The starting design was a 91-residue minibinder that lay with one of its strands along an exposed strand edge of the target, a lipoate--protein ligase from a Candidatus Woesearchaeota archaeon. All structures and outcomes here were computed, not measured, and real binding may differ.

Target sequence: MNCIIHKVPNGKLLKVFLDVKEGRIDTIKITGDFFVHPEEAIEELEKHLCGVGIADIEQVVHAFFEQRDVEMVGLTEESLIQVLKDGSRT

Starting binder: GLKRYRLAAVEFDVSDLKDIEEVKGSVTIEDNGETIPAPAKYDKKKNTVIVYLPESIDPQTVELISLSIRLKSGKTYRNFNFEADAEYVEQ

Backbone model:
């Protein structure tokens, strides 16, 4: 499992644990110095990302947030997408 | 001899959240994903919440320590943290 640590613009940390198998996300955990509402949103996103092809990460994340009223404090959708794309290239 | 250390607590910065009414801590166990309630203490002056590892829990089994916060508005937020940011104390 690869751990990607990314410092977002306000100095907070995003820690993503990611395994890619045959061009698809096998396992993923998204942690860091951020809060999310509703409480289940990140775990739900993790489930939606399992099995997703690397090329589809951005559109899956965007669609997830487009369809839901999710608030993140200390993290942006753009930063999350960038970290996931960076982690999937290795 | 040698001092022994155990995982004791994780300190969460909550300065980005306003009007906190309730805080709840939990611990997730690596082997089975079980989530166990953990004591949490809010320090309003410092804008921190400390979540304590219960003494009965072996620190080596801990995957995550997490914090749930309810604001006076009723909104609930959650933060997940891995053990790496945890504090250890002498036994």
């Amino acid at each position: 499992m690869n751990c990607i640590i990314h410092k977002v613009p306000n100095g907070k940390l995003l820690k993503v644990f990611l395994d890619v198998k045959e061009g698809r996300i096998d396992t993923i955990k998204i942690t860091g110095d951020f809060f999310v509402h509703p409480e289940e949103a990140i775990e739900e996103l993790e489930k939606h990302l399992c099995g997703v092809g690397i090329a589809d990460i951005e559109q899956v994340v965007h669609a997830f947030f487009e369809q839901r009223d999710v608030e993140m404090v200390g993290l942006t959708e753009e930063s999350l997408i960038q970290v996931l794309k960076d982690g999937s290239r290795t | 001899g040698l001092k022994r250390y155990r995982l004791a607590a994780v300190e969460f910065d909550v300065s980005d959240l306003k009007d906190i009414e309730e805080v709840k801590g939990s611990v997730t166990i690596e082997d089975n994903g079980e989530t166990i309630p953990a004591p949490a203490k809010y320090d309003k002056k410092k804008n921190t919440v400390i979540v304590y590892l219960p003494e009965s829990i072996d620190p080596q089994t801990v995957e995550l320590i997490s914090l749930s916060i309810r604001l006076k508005s009723g909104k609930t937020y959650r933060n997940f943290n891995f053990e790496a940011d945890a504090e250890y104390v002498e036994q």

Binder residues 75 to 82 formed that strand, with backbone hydrogen bonds to target G32, V36 and H37. Binder V14, L17, L67, I69 and Y77 gathered around target F35, and salt bridges dotted the rim. Each variant was made from the best design so far, which I'll call the parent.

The first variant combined K75S and F80H. Binder K75 had paired with target E71 and leaned on H37, while F80 had rested against target T31 and E43. Here the mutations lowered predicted binding. H80 hydrogen-bonded to target E43 but lost the backbone bond to G32, and serine was too short to replace the lysine's salt bridge. Either loss could have mattered.

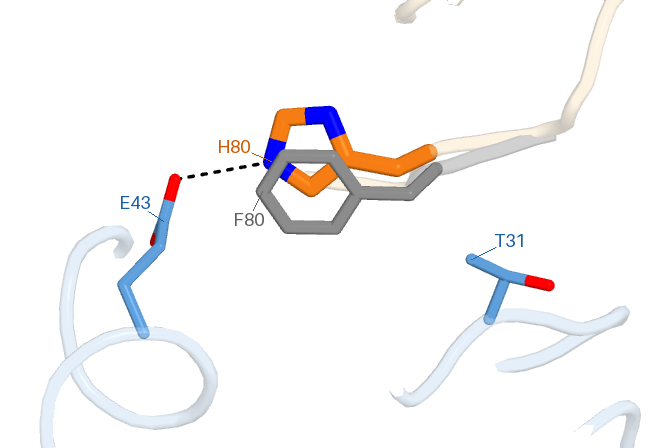
F80H near target T31 and E43, with the old side chain gray, the new one orange and target residues blue. These views use one predicted model apiece and draw its polar contacts as dashes; the text goes by what most predictions agree on, which may be fewer bonds.

Next came I69E, Y77N, R78Q and N81L. Binder I69 had touched target F35, Y77 had spanned target F35, V36, H37, E71 and V73, and R78 had met target V36 and E39. N81 had no stable partner. Applied to this binder, the set yielded a far looser predicted binder, with no reliable placement on the target. Removing a broadly packed ring while putting a charge beside target F35 plausibly spoiled the hydrophobic patch.

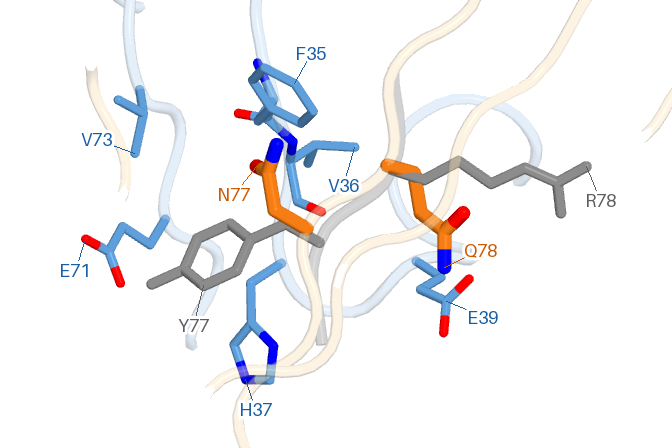
R78Q and Y77N overlaid on the parent's pose, by target F35, V36, H37, E39, E71 and V73.

S68T, T76S, N79D and F80W went in together. Binder S68 and T76 had hydrogen-bonded to target E39, N79 to the backbone of target F34, and F80 had covered target T31 and E43. What they did, basically, was reduce predicted binding. W80 reached target V36 and I42, but both hydrogen bonds to E39 vanished and D79 put a negative charge near target D33. Those polar costs may have outweighed the new packing.

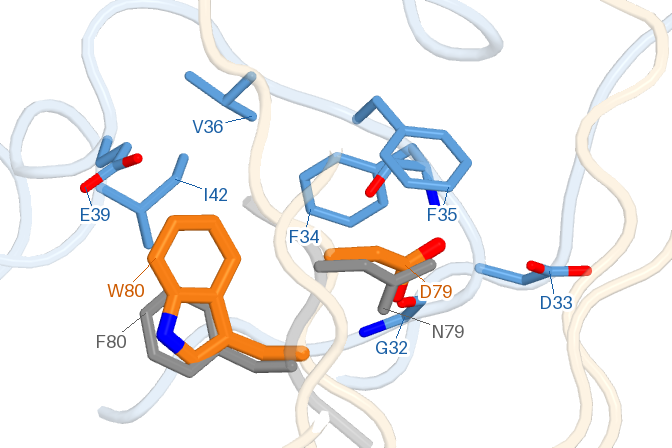
F80W and N79D among target G32, D33, F34, F35, V36, E39 and I42.

Y77T and R78Y replaced the binder tyrosine lying across target F35 through H37 and the arginine beside target E39. What this did to predicted binding was weaken it drastically, leaving no trustworthy pose. A tyrosine one place along probably could not substitute, since neighboring side chains on a strand point opposite ways.

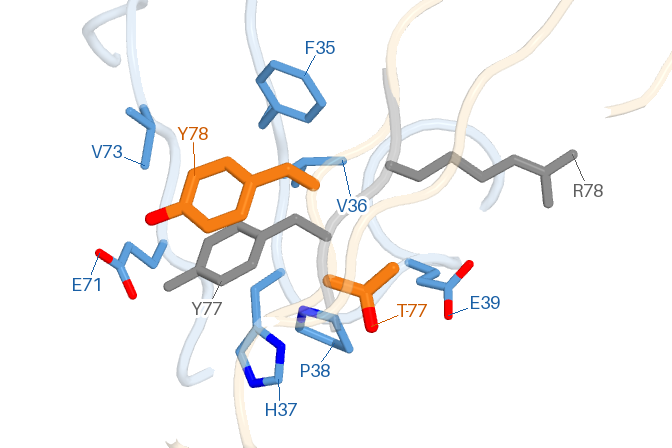
Y77T and R78Y overlaid on the parent's pose, with target F35 through E39, E71 and V73.

Another variant carried D13F, I69L, F80Y and F82Y. Binder D13 had grazed target K12 and F35, I69 had packed on F35, and the phenylalanines had covered target T31, E43 and F17. Here the mutations kept predicted binding about steady. Y80 added a hydrogen bond to the backbone of target E39, F13 only brushed F35, and L69 and Y82 kept the old contacts, consistent with mostly conservative swaps.

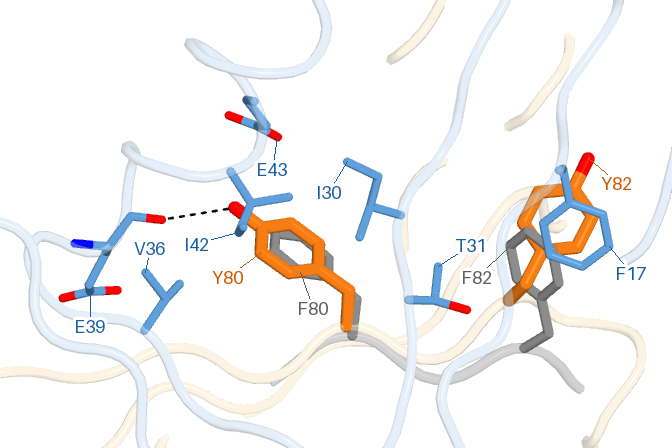
F80Y and F82Y near target F17, I30, T31, V36, E39, I42 and E43.

Then came L64Y, K75N, N81A and F82W. Binder L64 had skimmed target T31, K75 had paired with target E71, N81 was unengaged, and F82 had sat on target F17 and T31. The combination yielded a looser binder in the prediction. Y64 gained contacts with target K29, T31 and E46, but W82 left T31 and the salt bridge to E71 disappeared, which may have cost more.

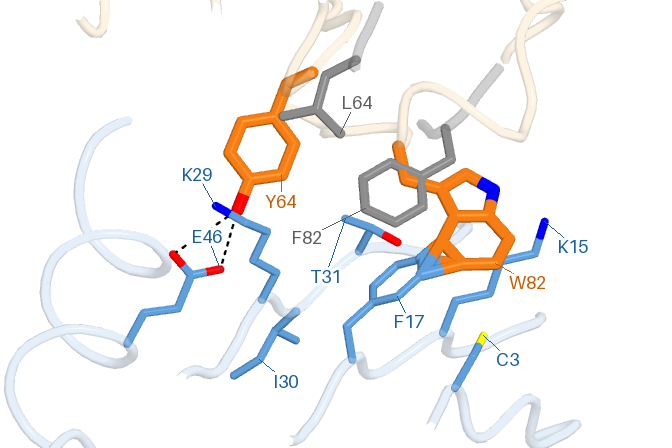
F82W and L64Y beside target F17, K29, T31 and E46.

F80R was tried alone, replacing the binder ring against target T31 and E43. What it did, basically, was boost predicted binding, and it became the parent. The arginine kept the backbone bond to target G32, formed a salt bridge with E46 and hydrogen-bonded to the I30 backbone. Binder R78 also picked up a salt bridge to target E39. A long, positive side chain seemed to suit this acidic helix face.

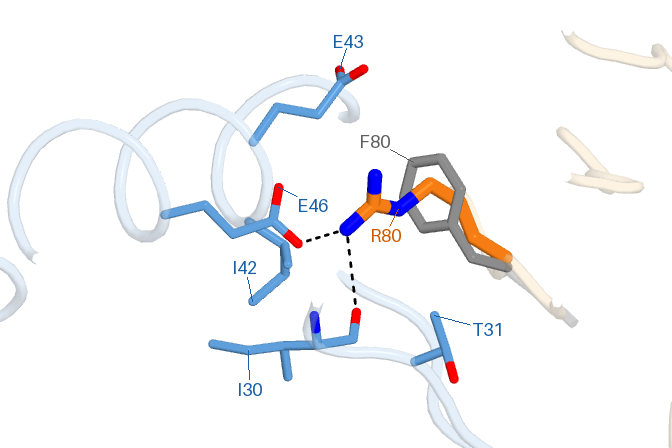
F80R with target I30, T31, I42, E43 and E46.

On that background came D16E, K75L, R80K and F82Q. Binder D16, K75 and R80 had paired with target K12, E71 and E46 respectively, and F82 had touched target F17. Their effect on predicted binding was to weaken it. E16 and Q82 preserved their contacts. K80 still reached target E46 but lost the bond to I30, and L75 could not pair with E71, so either may have been responsible.

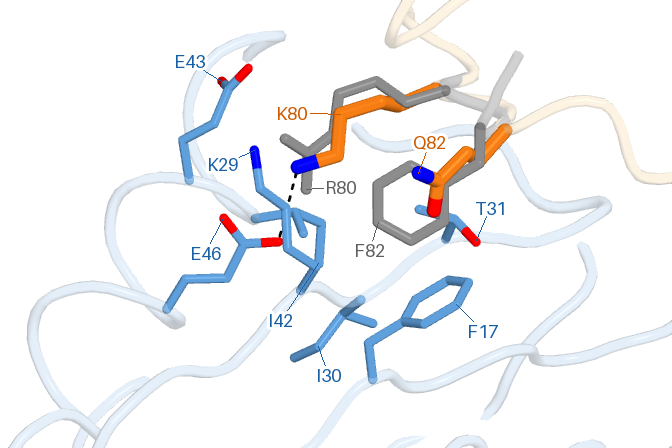
R80K and F82Q near target F17, K29, T31, E43 and E46.

I69V and F82A shrank the binder side chains resting on target F35 and F17. Here the pair raised predicted binding and was carried forward. V69 only brushed target F35, while A82 touched F17 and T31. Less bulk may have let the strand settle better, though the contacts gave no clear explanation and neither mutation was tested alone.

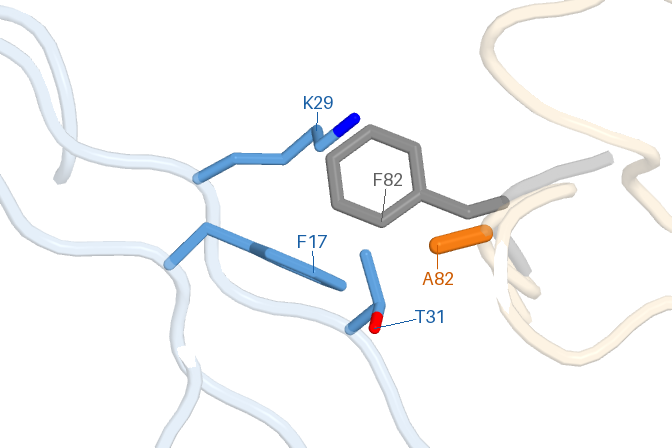
F82A beside target F17, K29 and T31.

R78L removed the binder arginine that paired with target E39 and shared backbone bonding with V36. Applied to this binder, it yielded a design predicted to be equivalent to the parent, which stayed. Leucine kept the backbone bond and the packing, suggesting that the charge was dispensable. Elsewhere, binder N79 gained a bond to target D33, and binder D16 lost its salt bridge to target K12.

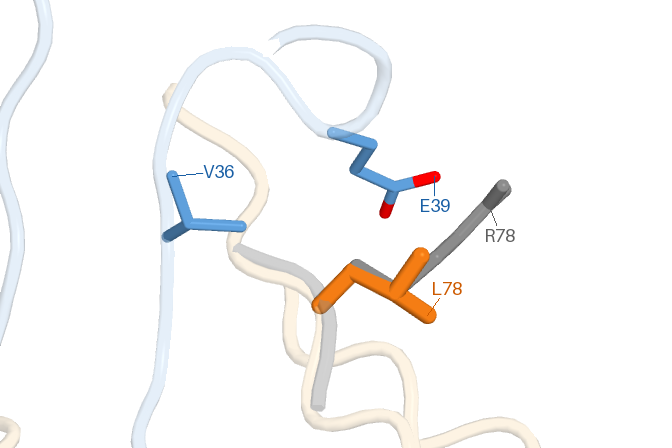
R78L next to target V36 and E39.

N81S changed a binder residue with no lasting target contact. Basically, it left predicted binding as it was. The serine just grazed target T31, apparently too lightly to matter.

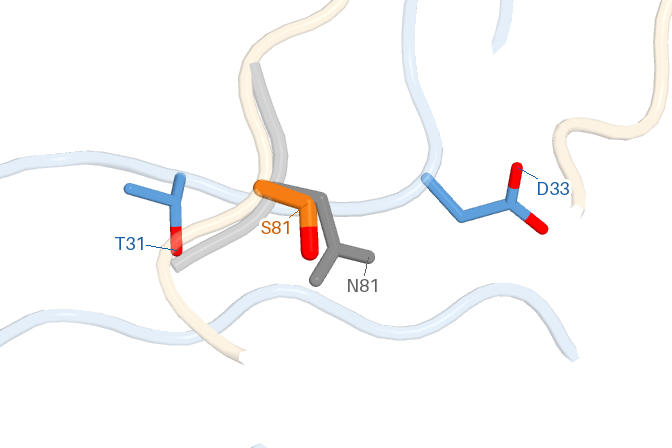
N81S near target T31 and D33.

N81S was then paired with T76V, at a binder threonine that had hydrogen-bonded to target E39 and, through its backbone, to H37. What this did to predicted binding was leave it as it was. S81 stayed unengaged, and V76 kept the backbone bond and the packing on target E39, so the hydroxyl seemed expendable.

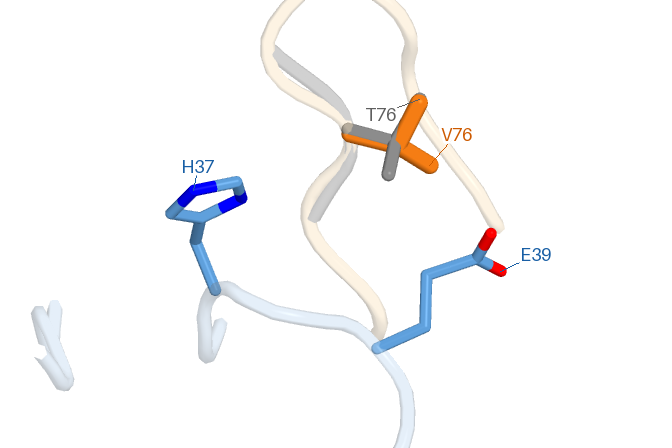
T76V beside target H37 and E39.

E63H, N79R, A84S and D85V followed. Binder E63 and D85 had formed salt bridges with target K29 and K15, N79 had bonded to the backbone of target F34, and A84 had no steady contact. Here the mutations lowered predicted binding. R79 paired with target D33 but traded the F34 bond for one to G32. H63 only hydrogen-bonded and packed against target K29, and V85 lost K15. Giving up acidic partners for those lysines was a plausible cost.

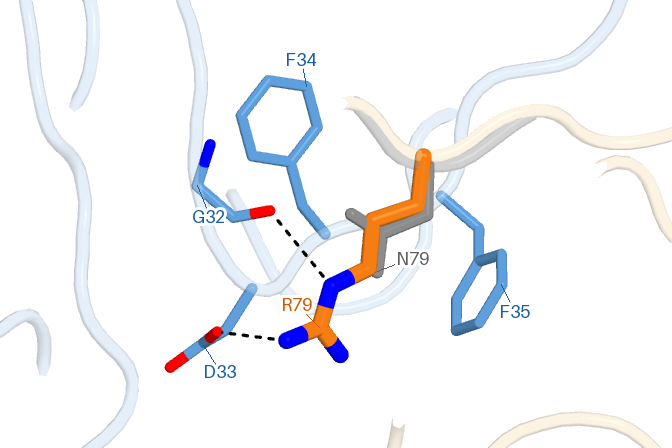
N79R with target G32, D33, F34 and F35.

Y77E and R78Y altered the binder ring that spanned target F35 to H37 and bonded to E71, along with the arginine paired with target E39. The result was a far looser predicted binder that could not be placed with confidence. Glutamate would have brought a negative charge to a largely hydrophobic spot beside target E71, a likely mismatch.

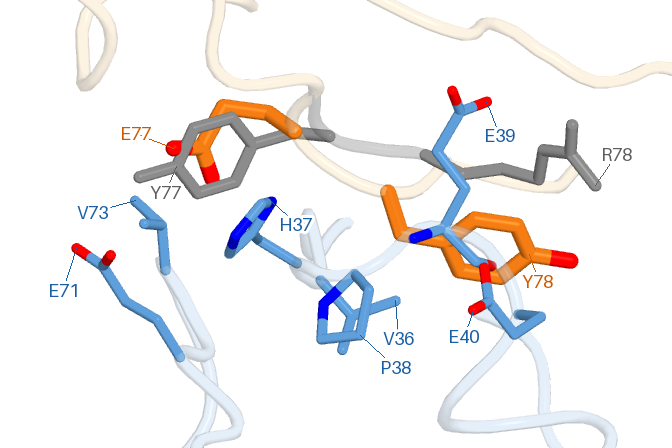
Y77E and R78Y overlaid on the parent's pose, by target V36, H37, E39, E71 and V73.

L2P changed a binder loop residue that had no steady contact with the target. What it did, basically, was leave predicted binding unchanged. The proline stayed clear too, and a new salt bridge from binder R78 to target E43 brought no evident benefit.

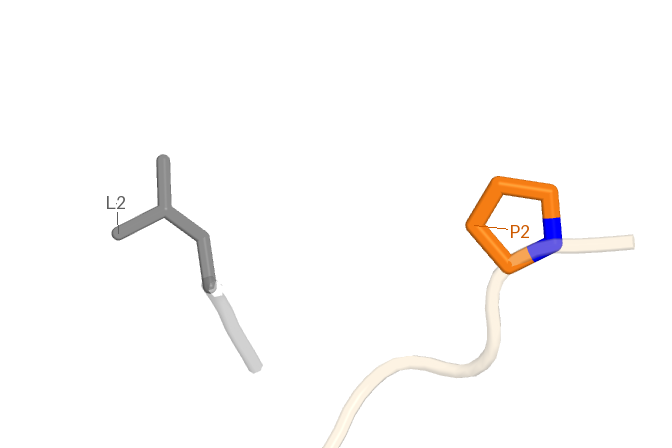
L2P, with the old binder overlaid on the new pose and no target residue close enough to draw.

P39A, R78L, E83A and A84E were combined next. Of these binder positions, only R78 had held the target, at V36 and E39. What the set did to predicted binding was strengthen it, making it the new parent. E84 formed a salt bridge with target K15 and packed on F17, while binder R80 and N81 bonded to the backbones of target I30 and G32. L78 kept its backbone bond, and A39 and A83 made no steady contact. Since R78L alone had been neutral, A84E was the likeliest contributor, though it was never isolated.

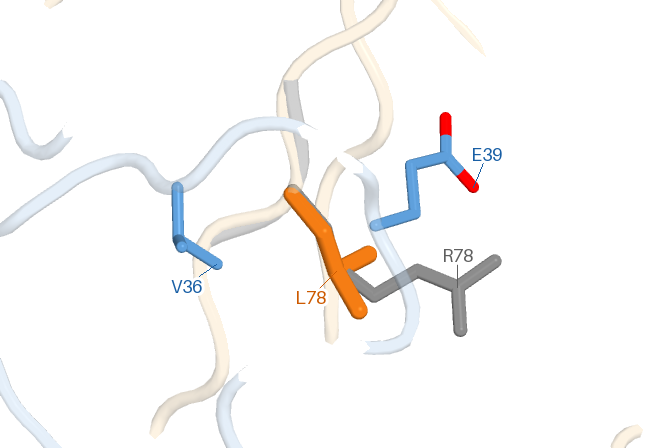
R78L with target V36 and E39.

T76V was then tested alone, again at the binder threonine bonded to target H37 and E39. Here it kept predicted binding steady and was not retained. Valine, similar in shape, preserved the backbone bond and the packing without a hydroxyl.

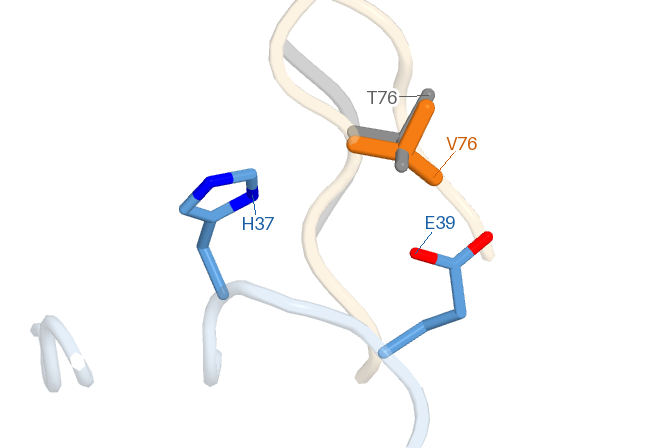
T76V near target H37 and E39.

Another set was E63D, K75Y, L78A and R80A. Binder E63 had touched target K29, K75 had paired with target E71, L78 had lain against target E39, and R80 had engaged target I30, G32 and E46. Applied to this parent, it yielded a much looser predicted binder. D63 gained a salt bridge to target K29 and A78 kept its contacts, but A80 lost all of the arginine's bonds, Y75 lost target E71, and binder T76 lost its hydrogen bond to target E39. The losses at 80 and 75 probably dominated.

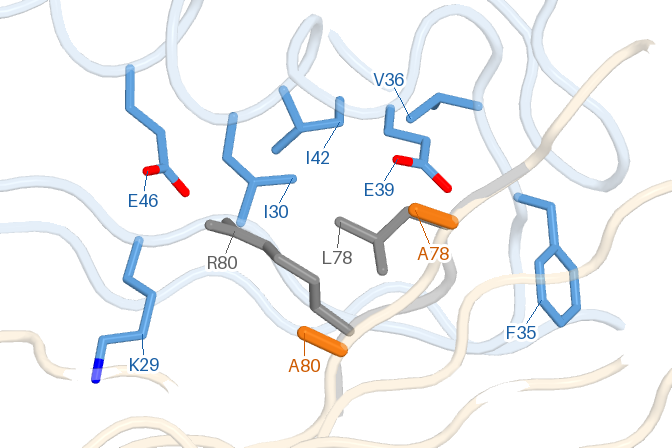
R80A and L78A among target K29, I30, F35, V36, E39, I42 and E46.

L17M swapped a binder leucine that sat on target F35 and V73. Basically, predicted binding stayed where it was. Methionine covered the same residues, as might be expected of another flexible hydrophobic side chain.

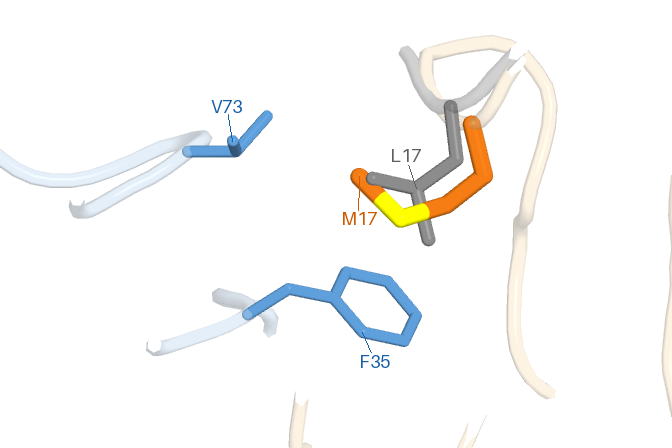
L17M against target F35 and V73.

The best design overall carried P39A, I69V, R78L, F80R, F82A, E83A and A84E. It had a confidently modelled interface and was predicted to bind far better than the start.

Final binder: GLKRYRLAAVEFDVSDLKDIEEVKGSVTIEDNGETIPAAAKYDKKKNTVIVYLPESIDPQTVELISLSVRLKSGKTYLNRNAAEDAEYVEQ

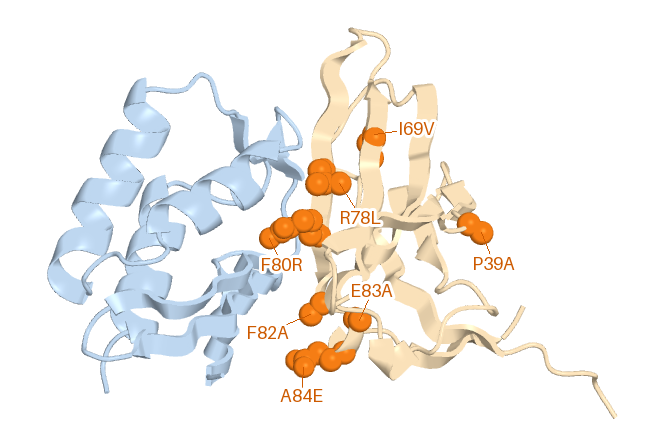
The final complex, with the target pale blue, the binder pale orange and the side chains that differ from the start as orange spheres.

For this target, the predictions favored a binder strand hydrogen-bonded along target G32 to H37, with hydrophobic side chains at binder 14, 17, 67 and 69 surrounding target F35. Tyrosine at binder 77 looked central: every variant lacking it lost a reliable pose, although each also changed 78, where leucine alone was tolerated. Arginine at binder 80, reaching target E46 and the I30 backbone, was the only mutation to improve predicted binding by itself. Alanine sufficed at binder 82, valine was tolerated at 76, and serine at 81.

Around the rim, the predictions favored complementary charges, with lysine at binder 75 for target E71 and acidic residues at binder 16, 84 and 85 for target K12 and K15. Every variant that replaced binder K75 fared worse, though always alongside other mutations. With the same caveat, the changes to avoid were small or charged replacements for binder Y77, alanine at binder 80, and negative charge next to target F35 or D33.